The target is a bacterial CRM domain-containing protein.

Target sequence: MLDSKSRSFLTGLASTIPAGIHLGKQGPTEALAVQLATLLERHELVKLKFVDFKDDKKTIAADLSVATASELVRVIGNMAIFYKKNPDPDKRTIRLP

Starting minibinder sequence: SDPDFVPKEGETEAERAIRRAKRRLAKMAMRLLEEGGSPAALAEAREIVREGEEVVAKYGPDNLLLFRIGNLRRVIAMEEAKQ

In silico complex, binder last:
């Protein structure tokens, strides 16, 4: 869904923000997915930190993008970057190139 | 049935069944999101959910397997709601 230009742009934006959500030893849970979805609705771009499950980061990040109906922008280091444009055009804060 | 699925050295029957179910659930969820929920695709997705549930029943719960079963159910419901 996202092209490479958009992925690079969003990765650059994400480098300036702290992780808004952490994934710990319980792994991905419904509560974590709801928390991530809520942050995406408010901010459109969210960074998640893996505190645990570091051998499974890419696959778990993909699972969370499915659960939240969001785009997985990139997994880098112990971080996963998620993007979901707000369905209401008036609430969008990020303009893709 | 899945040509890219390769057994791991030293893996038990239970571990292999759980890993295979996890892989199939995730791939089907992504396929529905990318290609949409035709009746045939939704029928296949429901079968994959049922197979994952059978793995849980036979070998016990696994946190990620349970999460992926819920994920695919959610995607199925979303696609059905578009009708």
């Amino acid at each position: 869904m996202l092209d490479s230009k958009s992925r690079s742009f969003l990765t650059g934006l994400a480098s300036t923000i702290p992780a808004g959500i952490h994934l710990g030893k319980q792994g991905p849970t419904e509560a974590l997915a709801v928390q991530l979805a809520t942050l995406l609705e408010r901010h459109e771009l969210v960074k998640l930190k893996f505190v645990d499950f570091k051998d499974d980061k890419k696959t778990i990040a993909a699972d969370l993008s499915v659960a939240t109906a969001s785009e997985l922008v990139r997994v880098i280091g112990n971080m996963a970057i998620f993007y979901k444009k707000n369905p209401d055009p008036d609430k969008r804060t990020i303009r893709l190139p | 049935s899945d040509p890219d699925f390769v057994p791991k050295e030293g893996e038990t029957e239970a571990e292999r069944a759980i890993r295979r179910a996890k892989r199939r659930l995730a791939k089907m969820a992504m396929r529905l999101l990318e290609e949409g929920g035709s009746p045939a695709a939704l029928a296949e997705a429901r079968e994959i959910v049922r197979e994952g549930e059978e793995v849980v029943a036979k070998y016990g719960p696994d946190n990620l397997l349970l999460f992926r079963i819920g994920n695919l159910r959610r995607v199925i419901a979303m696609e059905e709601a578009k009708q």

Every structure and every effect on binding here is a computer prediction, not a measurement.

## Variant 1: Leu64Trp and Arg68Tyr

We begin with two swaps in the binder's third helix, Leu64Trp and Arg68Tyr, and predicted binding worsens sharply against the starting design, our current lead. In the lead, Leu64 only grazes target Pro28 and Asp63, while Arg68 lies against that aspartate and forms a salt bridge with it. The variant cannot be placed confidently on the target. Losing the charge pair may contribute, but we cannot separate the swaps here.

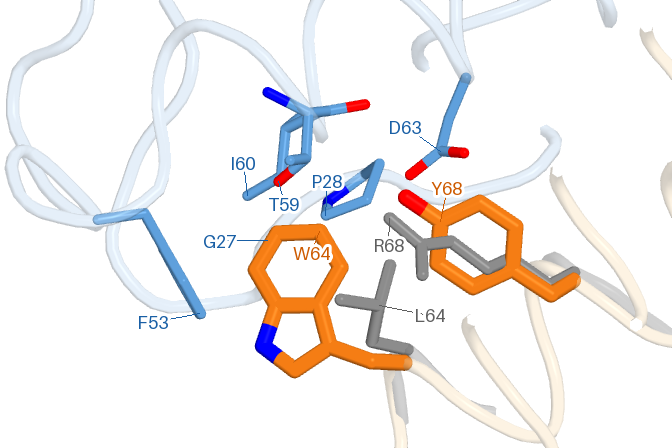
Leu64Trp and Arg68Tyr are overlaid on the earlier pose near target Pro28, Phe53 and Asp63, with old side chains gray, new ones orange and target residues blue. Here and below, any dashes link polar atoms that lie close in one sampled model; only those that persist from model to model count as bonds in the text.

## Variant 2: Phe67Tyr and Met78Asn

The computed effect of Phe67Tyr with Met78Asn on binding is strongly negative. Both sit in helix 3, where Phe67 nestles among target Pro28, Thr29, Glu30, Ala33, Asp63 and Ala67, and Met78 makes no lasting contact. No reliable complex emerges. Perhaps the ring's site has no room for a hydroxyl, though asparagine could also weaken the helix.

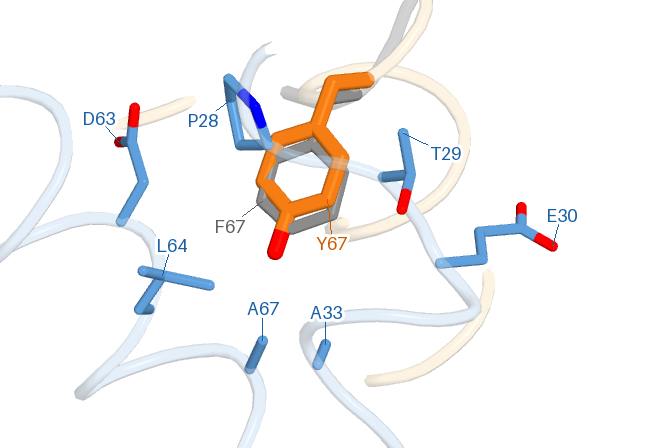
Phe67Tyr is shown among target Pro28, Glu30, Ala33 and Ala67.

## Variant 3: Arg68Ser

Set against the current lead, Arg68Ser is predicted to bind less well. Serine hydrogen-bonds to target Asp63, but arginine's salt bridge and packing are gone. Elsewhere, binder Lys22 pairs with target Asp56 and helix 1 gains some packing, while binder Phe67 loses target Ala33 and binder Asn71 loses target Ala67. The gains apparently cannot replace a long, positively charged side chain.

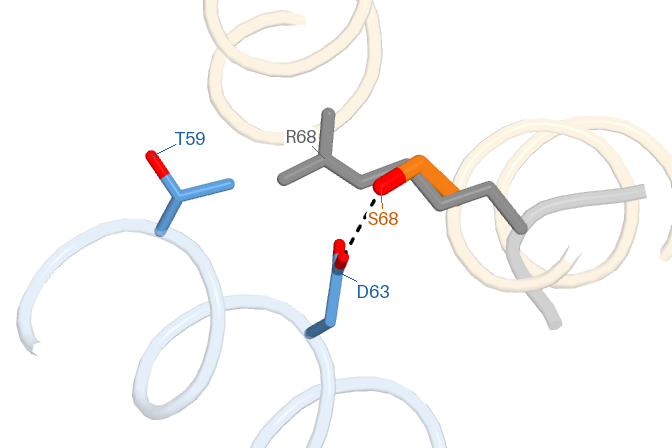
Arg68Ser appears beside target Thr59 and Asp63.

## Variant 4: Arg68His

The Arg68His variant is expected to bind far less tightly than the current lead. Its position on the target is uncertain, so we have no new contacts to read. Histidine is shorter than arginine and mostly uncharged at neutral pH, which probably makes it a poor partner for target Asp63.

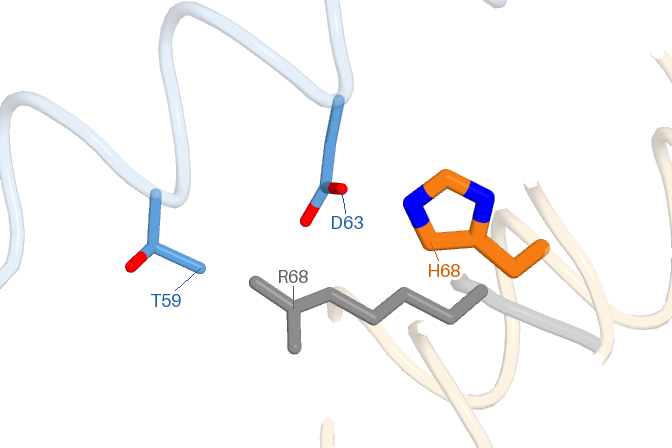
Arg68His is drawn with target Thr59 and Asp63.

## Variant 5: Ala29Phe

In helix 1, the modelled outcome of Ala29Phe is a loss of binding. Alanine just brushes target Val66, whereas phenylalanine covers target Ala62, Asp63 and Val66, and binder Asn63 now meets target Thr29. However, binder Asn71 stops packing against target Val66 and Ala67. The ring may gain its contacts at the expense of helix 3.

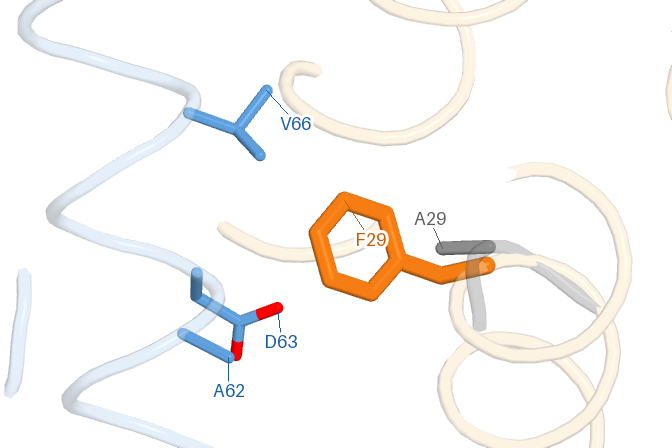
Ala29Phe faces target Ala62, Asp63 and Val66, with the old binder overlaid on the new pose.

## Variant 6: Val75Lys

With Val75Lys, in helix 3, predicted binding worsens. Valine hardly reaches target Val66, while lysine rests against it and hydrogen-bonds to its backbone. Meanwhile, binder Asn71 loses its own contact with that valine and its hydrogen bond to the backbone of target Asp63. Again, a new contact seems to displace more useful ones.

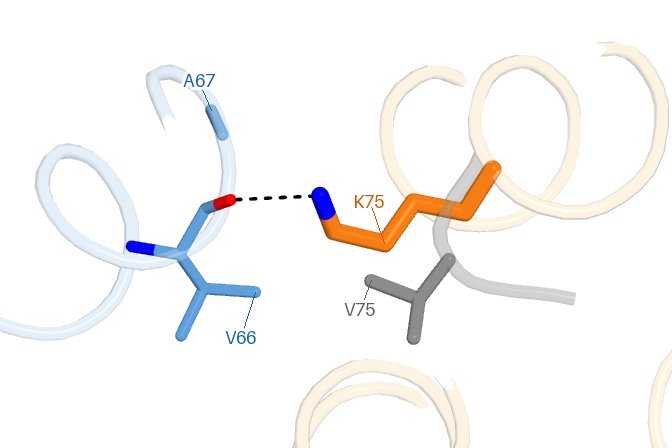
Val75Lys is shown next to target Val66 and Ala67.

## Variant 7: Leu64Trp and Arg74Met

Together, Leu64Trp and Arg74Met have a large negative effect on computed binding. In the lead's third helix, Arg74 forms a salt bridge with target Glu30 and leans on target Ala67. The variant finds no dependable placement. Methionine cannot keep the charge pair, and tryptophan may be too bulky near target Pro28, so either could be responsible.

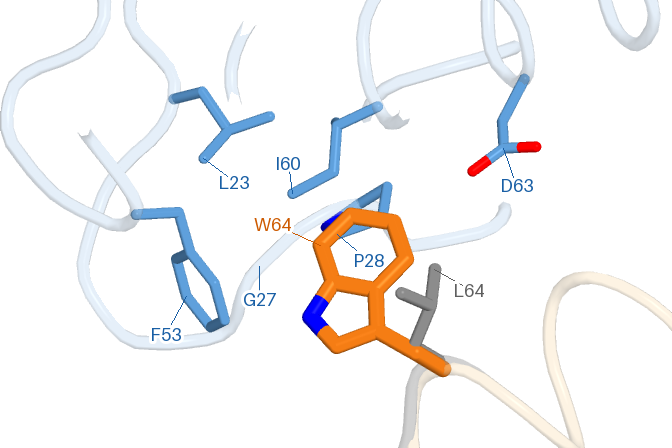
Leu64Trp is overlaid on the earlier pose near target Pro28, Phe53 and Ile60.

## Variant 8: Arg68Tyr

Now Arg68Tyr alone is compared with the current lead, and its predicted binding is far worse. With no trustworthy pose, it shows that the first variant's setback can occur without the tryptophan. Serine, histidine and tyrosine all fall short here, suggesting that target Asp63 needs arginine's charge and reach.

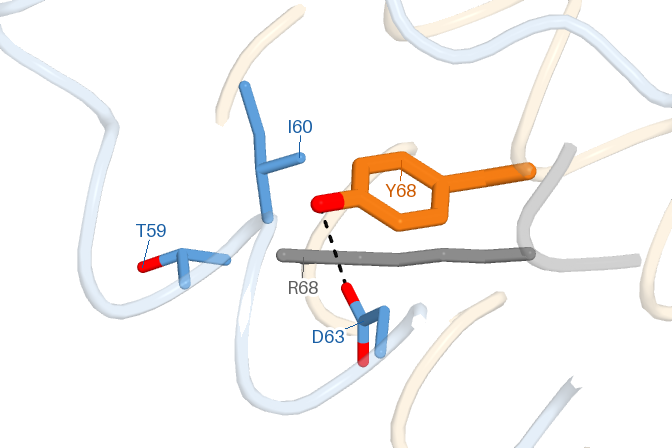
Arg68Tyr appears with target Thr59, Ile60 and Asp63.

## Variant 9: Asn71Phe

The Asn71Phe variant should, by prediction, bind much more weakly than the current lead. From helix 3, Asn71 hydrogen-bonds to the backbone of target Asp63 and fits against target Val66 and Ala67. Phenylalanine's side chain cannot make that bond and may crowd this close approach, though the modelled complex is too uncertain to confirm it.

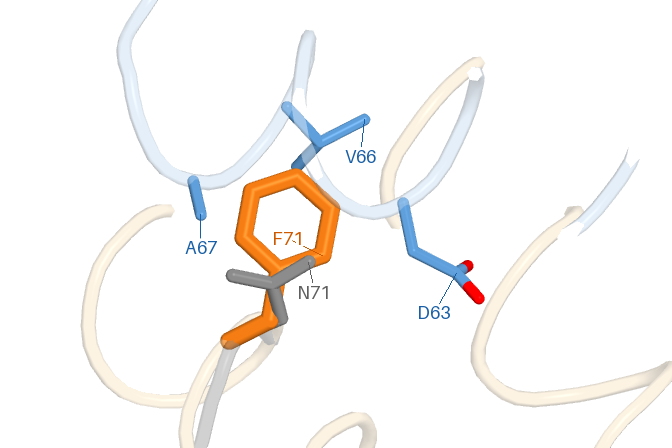
Asn71Phe is overlaid on the earlier pose beside target Asp63, Val66 and Ala67.

## Variant 10: Arg68Leu and Arg74Tyr

For Arg68Leu with Arg74Tyr, the computed outcome is a large loss of binding. These neutral side chains remove the binder's salt bridges to target Asp63 and Glu30, and no convincing pose remains. That fits a need for positive charge opposite these acids, although it does not tell us what Arg74 contributes alone.

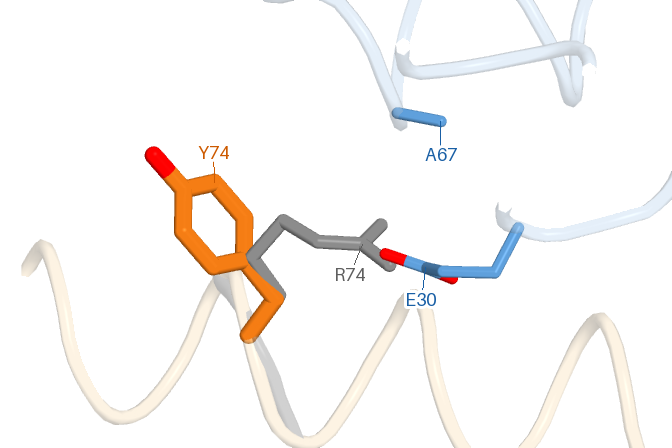
Arg74Tyr is overlaid on the earlier pose near target Glu30 and Ala67.

## Variant 11: Phe67Ser

Predicted binding with Phe67Ser worsens greatly. The phenylalanine spans the target from the Pro28 loop to the helix carrying Asp63 and Ala67. Small, polar serine cannot fill that space, and the binder has no clear placement, so the ring looks like a hydrophobic anchor. The starting design is still our current lead.

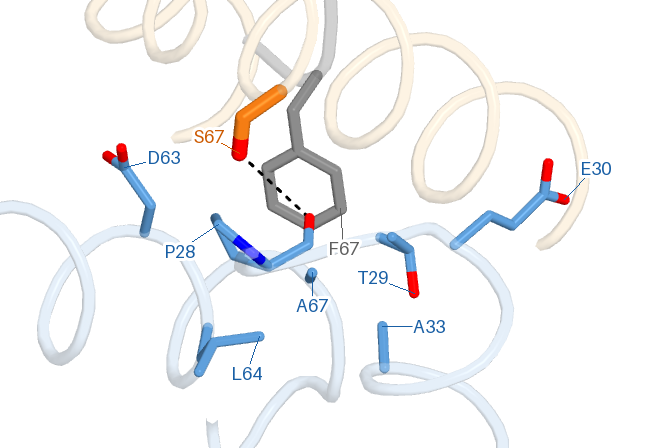
Phe67Ser is shown amid target Pro28, Ala33, Asp63 and Ala67.

## Variant 12: Ala29Met and Leu64Phe

The effect of Ala29Met with Leu64Phe on predicted binding is strongly positive, and both swaps carry forward into the current lead. Two marginal contacts become substantial: binder Met29 lies across target Ala62, Asp63 and Val66, and binder Phe64 settles against target Pro28, Phe53 and Ile60. Binder Met30 also gains target Ala62, while binder Asn71 loses target Ala67.

The hydrophobic patch around target Phe53 plausibly suits an aromatic ring. Methionine reaches the same residues as the earlier phenylalanine at binder position 29, and its flexibility may be easier to accommodate. Neither swap is tested alone, so the credit belongs to the pair.

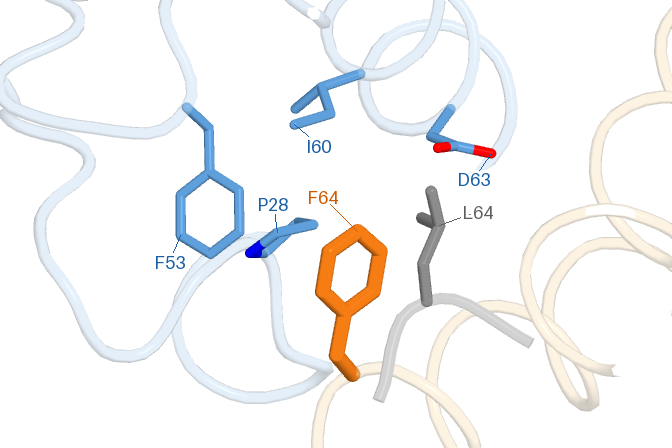
Leu64Phe is drawn with target Pro28, Phe53, Ile60 and Asp63.

## Variant 13: Met30Tyr and Phe64Leu

Against this lead, Met30Tyr with Phe64Leu is judged far worse in modelled binding. In helix 1, Tyr30 trades methionine's packing against target Ala62 for a hydrogen bond to its backbone and contact with target Val66. Binder Leu64 keeps target Pro28 and Ile60 but misses Phe53.

Binder Asn63 and Asn71 gain contacts, while binder Met29 lets go of target Ala62 and Asp63. The result is consistent with a valuable aromatic contact at binder position 64, but the tyrosine may also be costly. We keep neither swap.

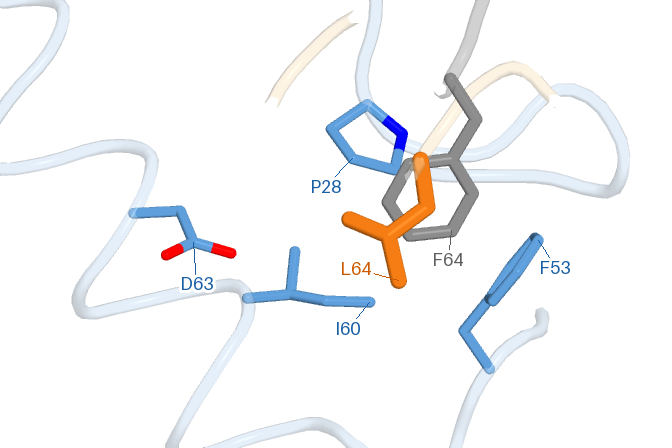
Phe64Leu appears beside target Pro28, Phe53, Ile60 and Asp63.

## Variant 14: Ala26Tyr

The Ala26Tyr variant is expected to bind more tightly, and it becomes the current lead. In helix 1, alanine scarcely meets target Thr59, whereas tyrosine stretches along target Thr59, Ala62 and Asp63.

Helix 3 gains as well: binder Asn63 hydrogen-bonds to the backbone of target Gln26, binder Phe64 reaches target Asp56, and binder Arg68 hydrogen-bonds to target Thr59. Binder Met29 and Met30 give up target Ala62, and Met29 also loses target Asp63. The ring seems to take over this surface while letting helix 3 sit well.

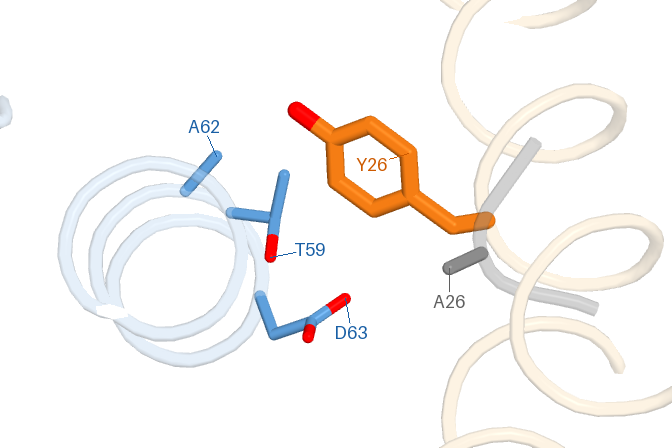
Ala26Tyr is shown with target Thr59, Ala62 and Asp63.

## Variant 15: Phe64Met and Phe67Arg

The predicted outcome of Phe64Met with Phe67Arg is a steep loss of binding. Binder Met64 retains only target Pro28, dropping Phe53, Asp56 and Ile60. Binder Arg67 replaces the ring's broad packing with a salt bridge to target Glu30 and hydrogen bonds to the backbone of target Pro28 and Thr29.

Some contacts appear around target Ala62 and Val66, but binder Asn63 releases the target loop and binder Tyr26 loses target Asp63. New polar bonds apparently do not compensate for removing both rings.

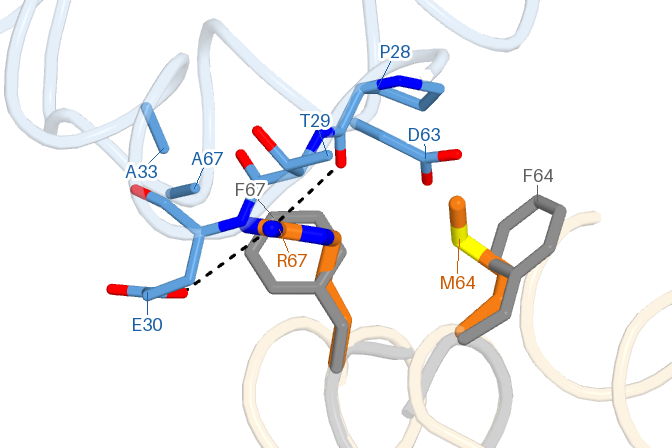
Phe67Arg and Phe64Met appear near target Pro28, Thr29 and Glu30, with the old binder overlaid on the new pose.

## Variant 16: Asn63Phe and Arg74Ala

With Asn63Phe and Arg74Ala, computed binding worsens markedly, and the current lead stays. In that lead, Asn63 bonds to the backbone of target Gln26 and touches target Thr29, while Arg74 pairs with target Glu30. The variant cannot be positioned reliably. Neither new side chain can make those polar bonds, a likely cause, though we cannot divide the blame.

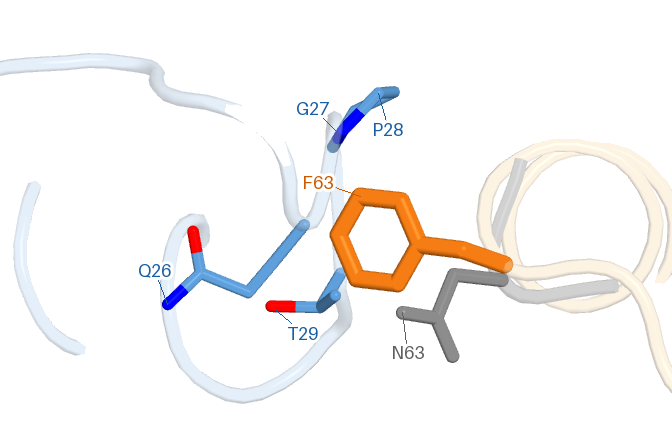
Asn63Phe is overlaid on the earlier pose beside target Gln26, Gly27, Pro28 and Thr29.

## What the predictions favor

The best design overall is variant 14, which carries Ala26Tyr, Ala29Met and Leu64Phe. It has a confidently modelled interface and is predicted to bind far better than the start.

Final sequence: SDPDFVPKEGETEAERAIRRAKRRLYKMMMRLLEEGGSPAALAEAREIVREGEEVVAKYGPDNFLLFRIGNLRRVIAMEEAKQ

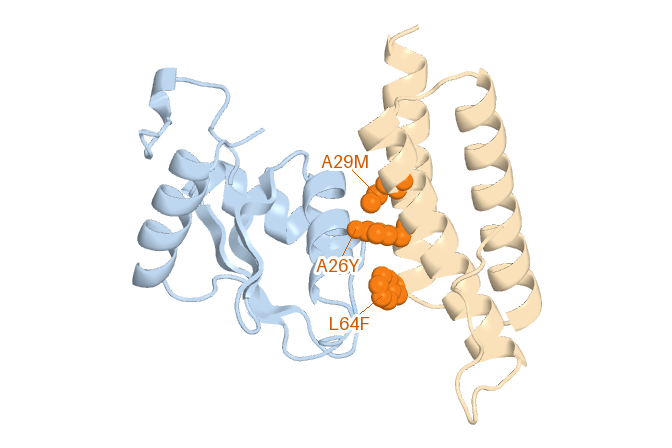
The whole final complex shows the target in pale blue and the binder in pale orange, with side chains changed from the start as orange spheres.

On the binder's third helix, the predictions favor two phenylalanines: Phe67 between the target's Pro28 loop and its Ala67 helix, and Phe64 against target Phe53 and Ile60. Around them, they favor keeping binder Arg68 opposite target Asp63 and a compact Asn71 bonded to that residue's backbone. Binder Arg74 and Asn63 also appear useful, facing target Glu30 and Gln26 respectively, though neither is changed alone. On helix 1, they favor Tyr26 along the target helix, with flexible Met29 by target Val66 supported only in combination with binder Phe64.

They argue against neutral replacements for binder Arg68, polar substitutes for binder Phe67, and added bulk that unsettles binder Asn71. On this target, an extra contact seems to help predicted binding only when the aromatic packing and the key polar bonds survive.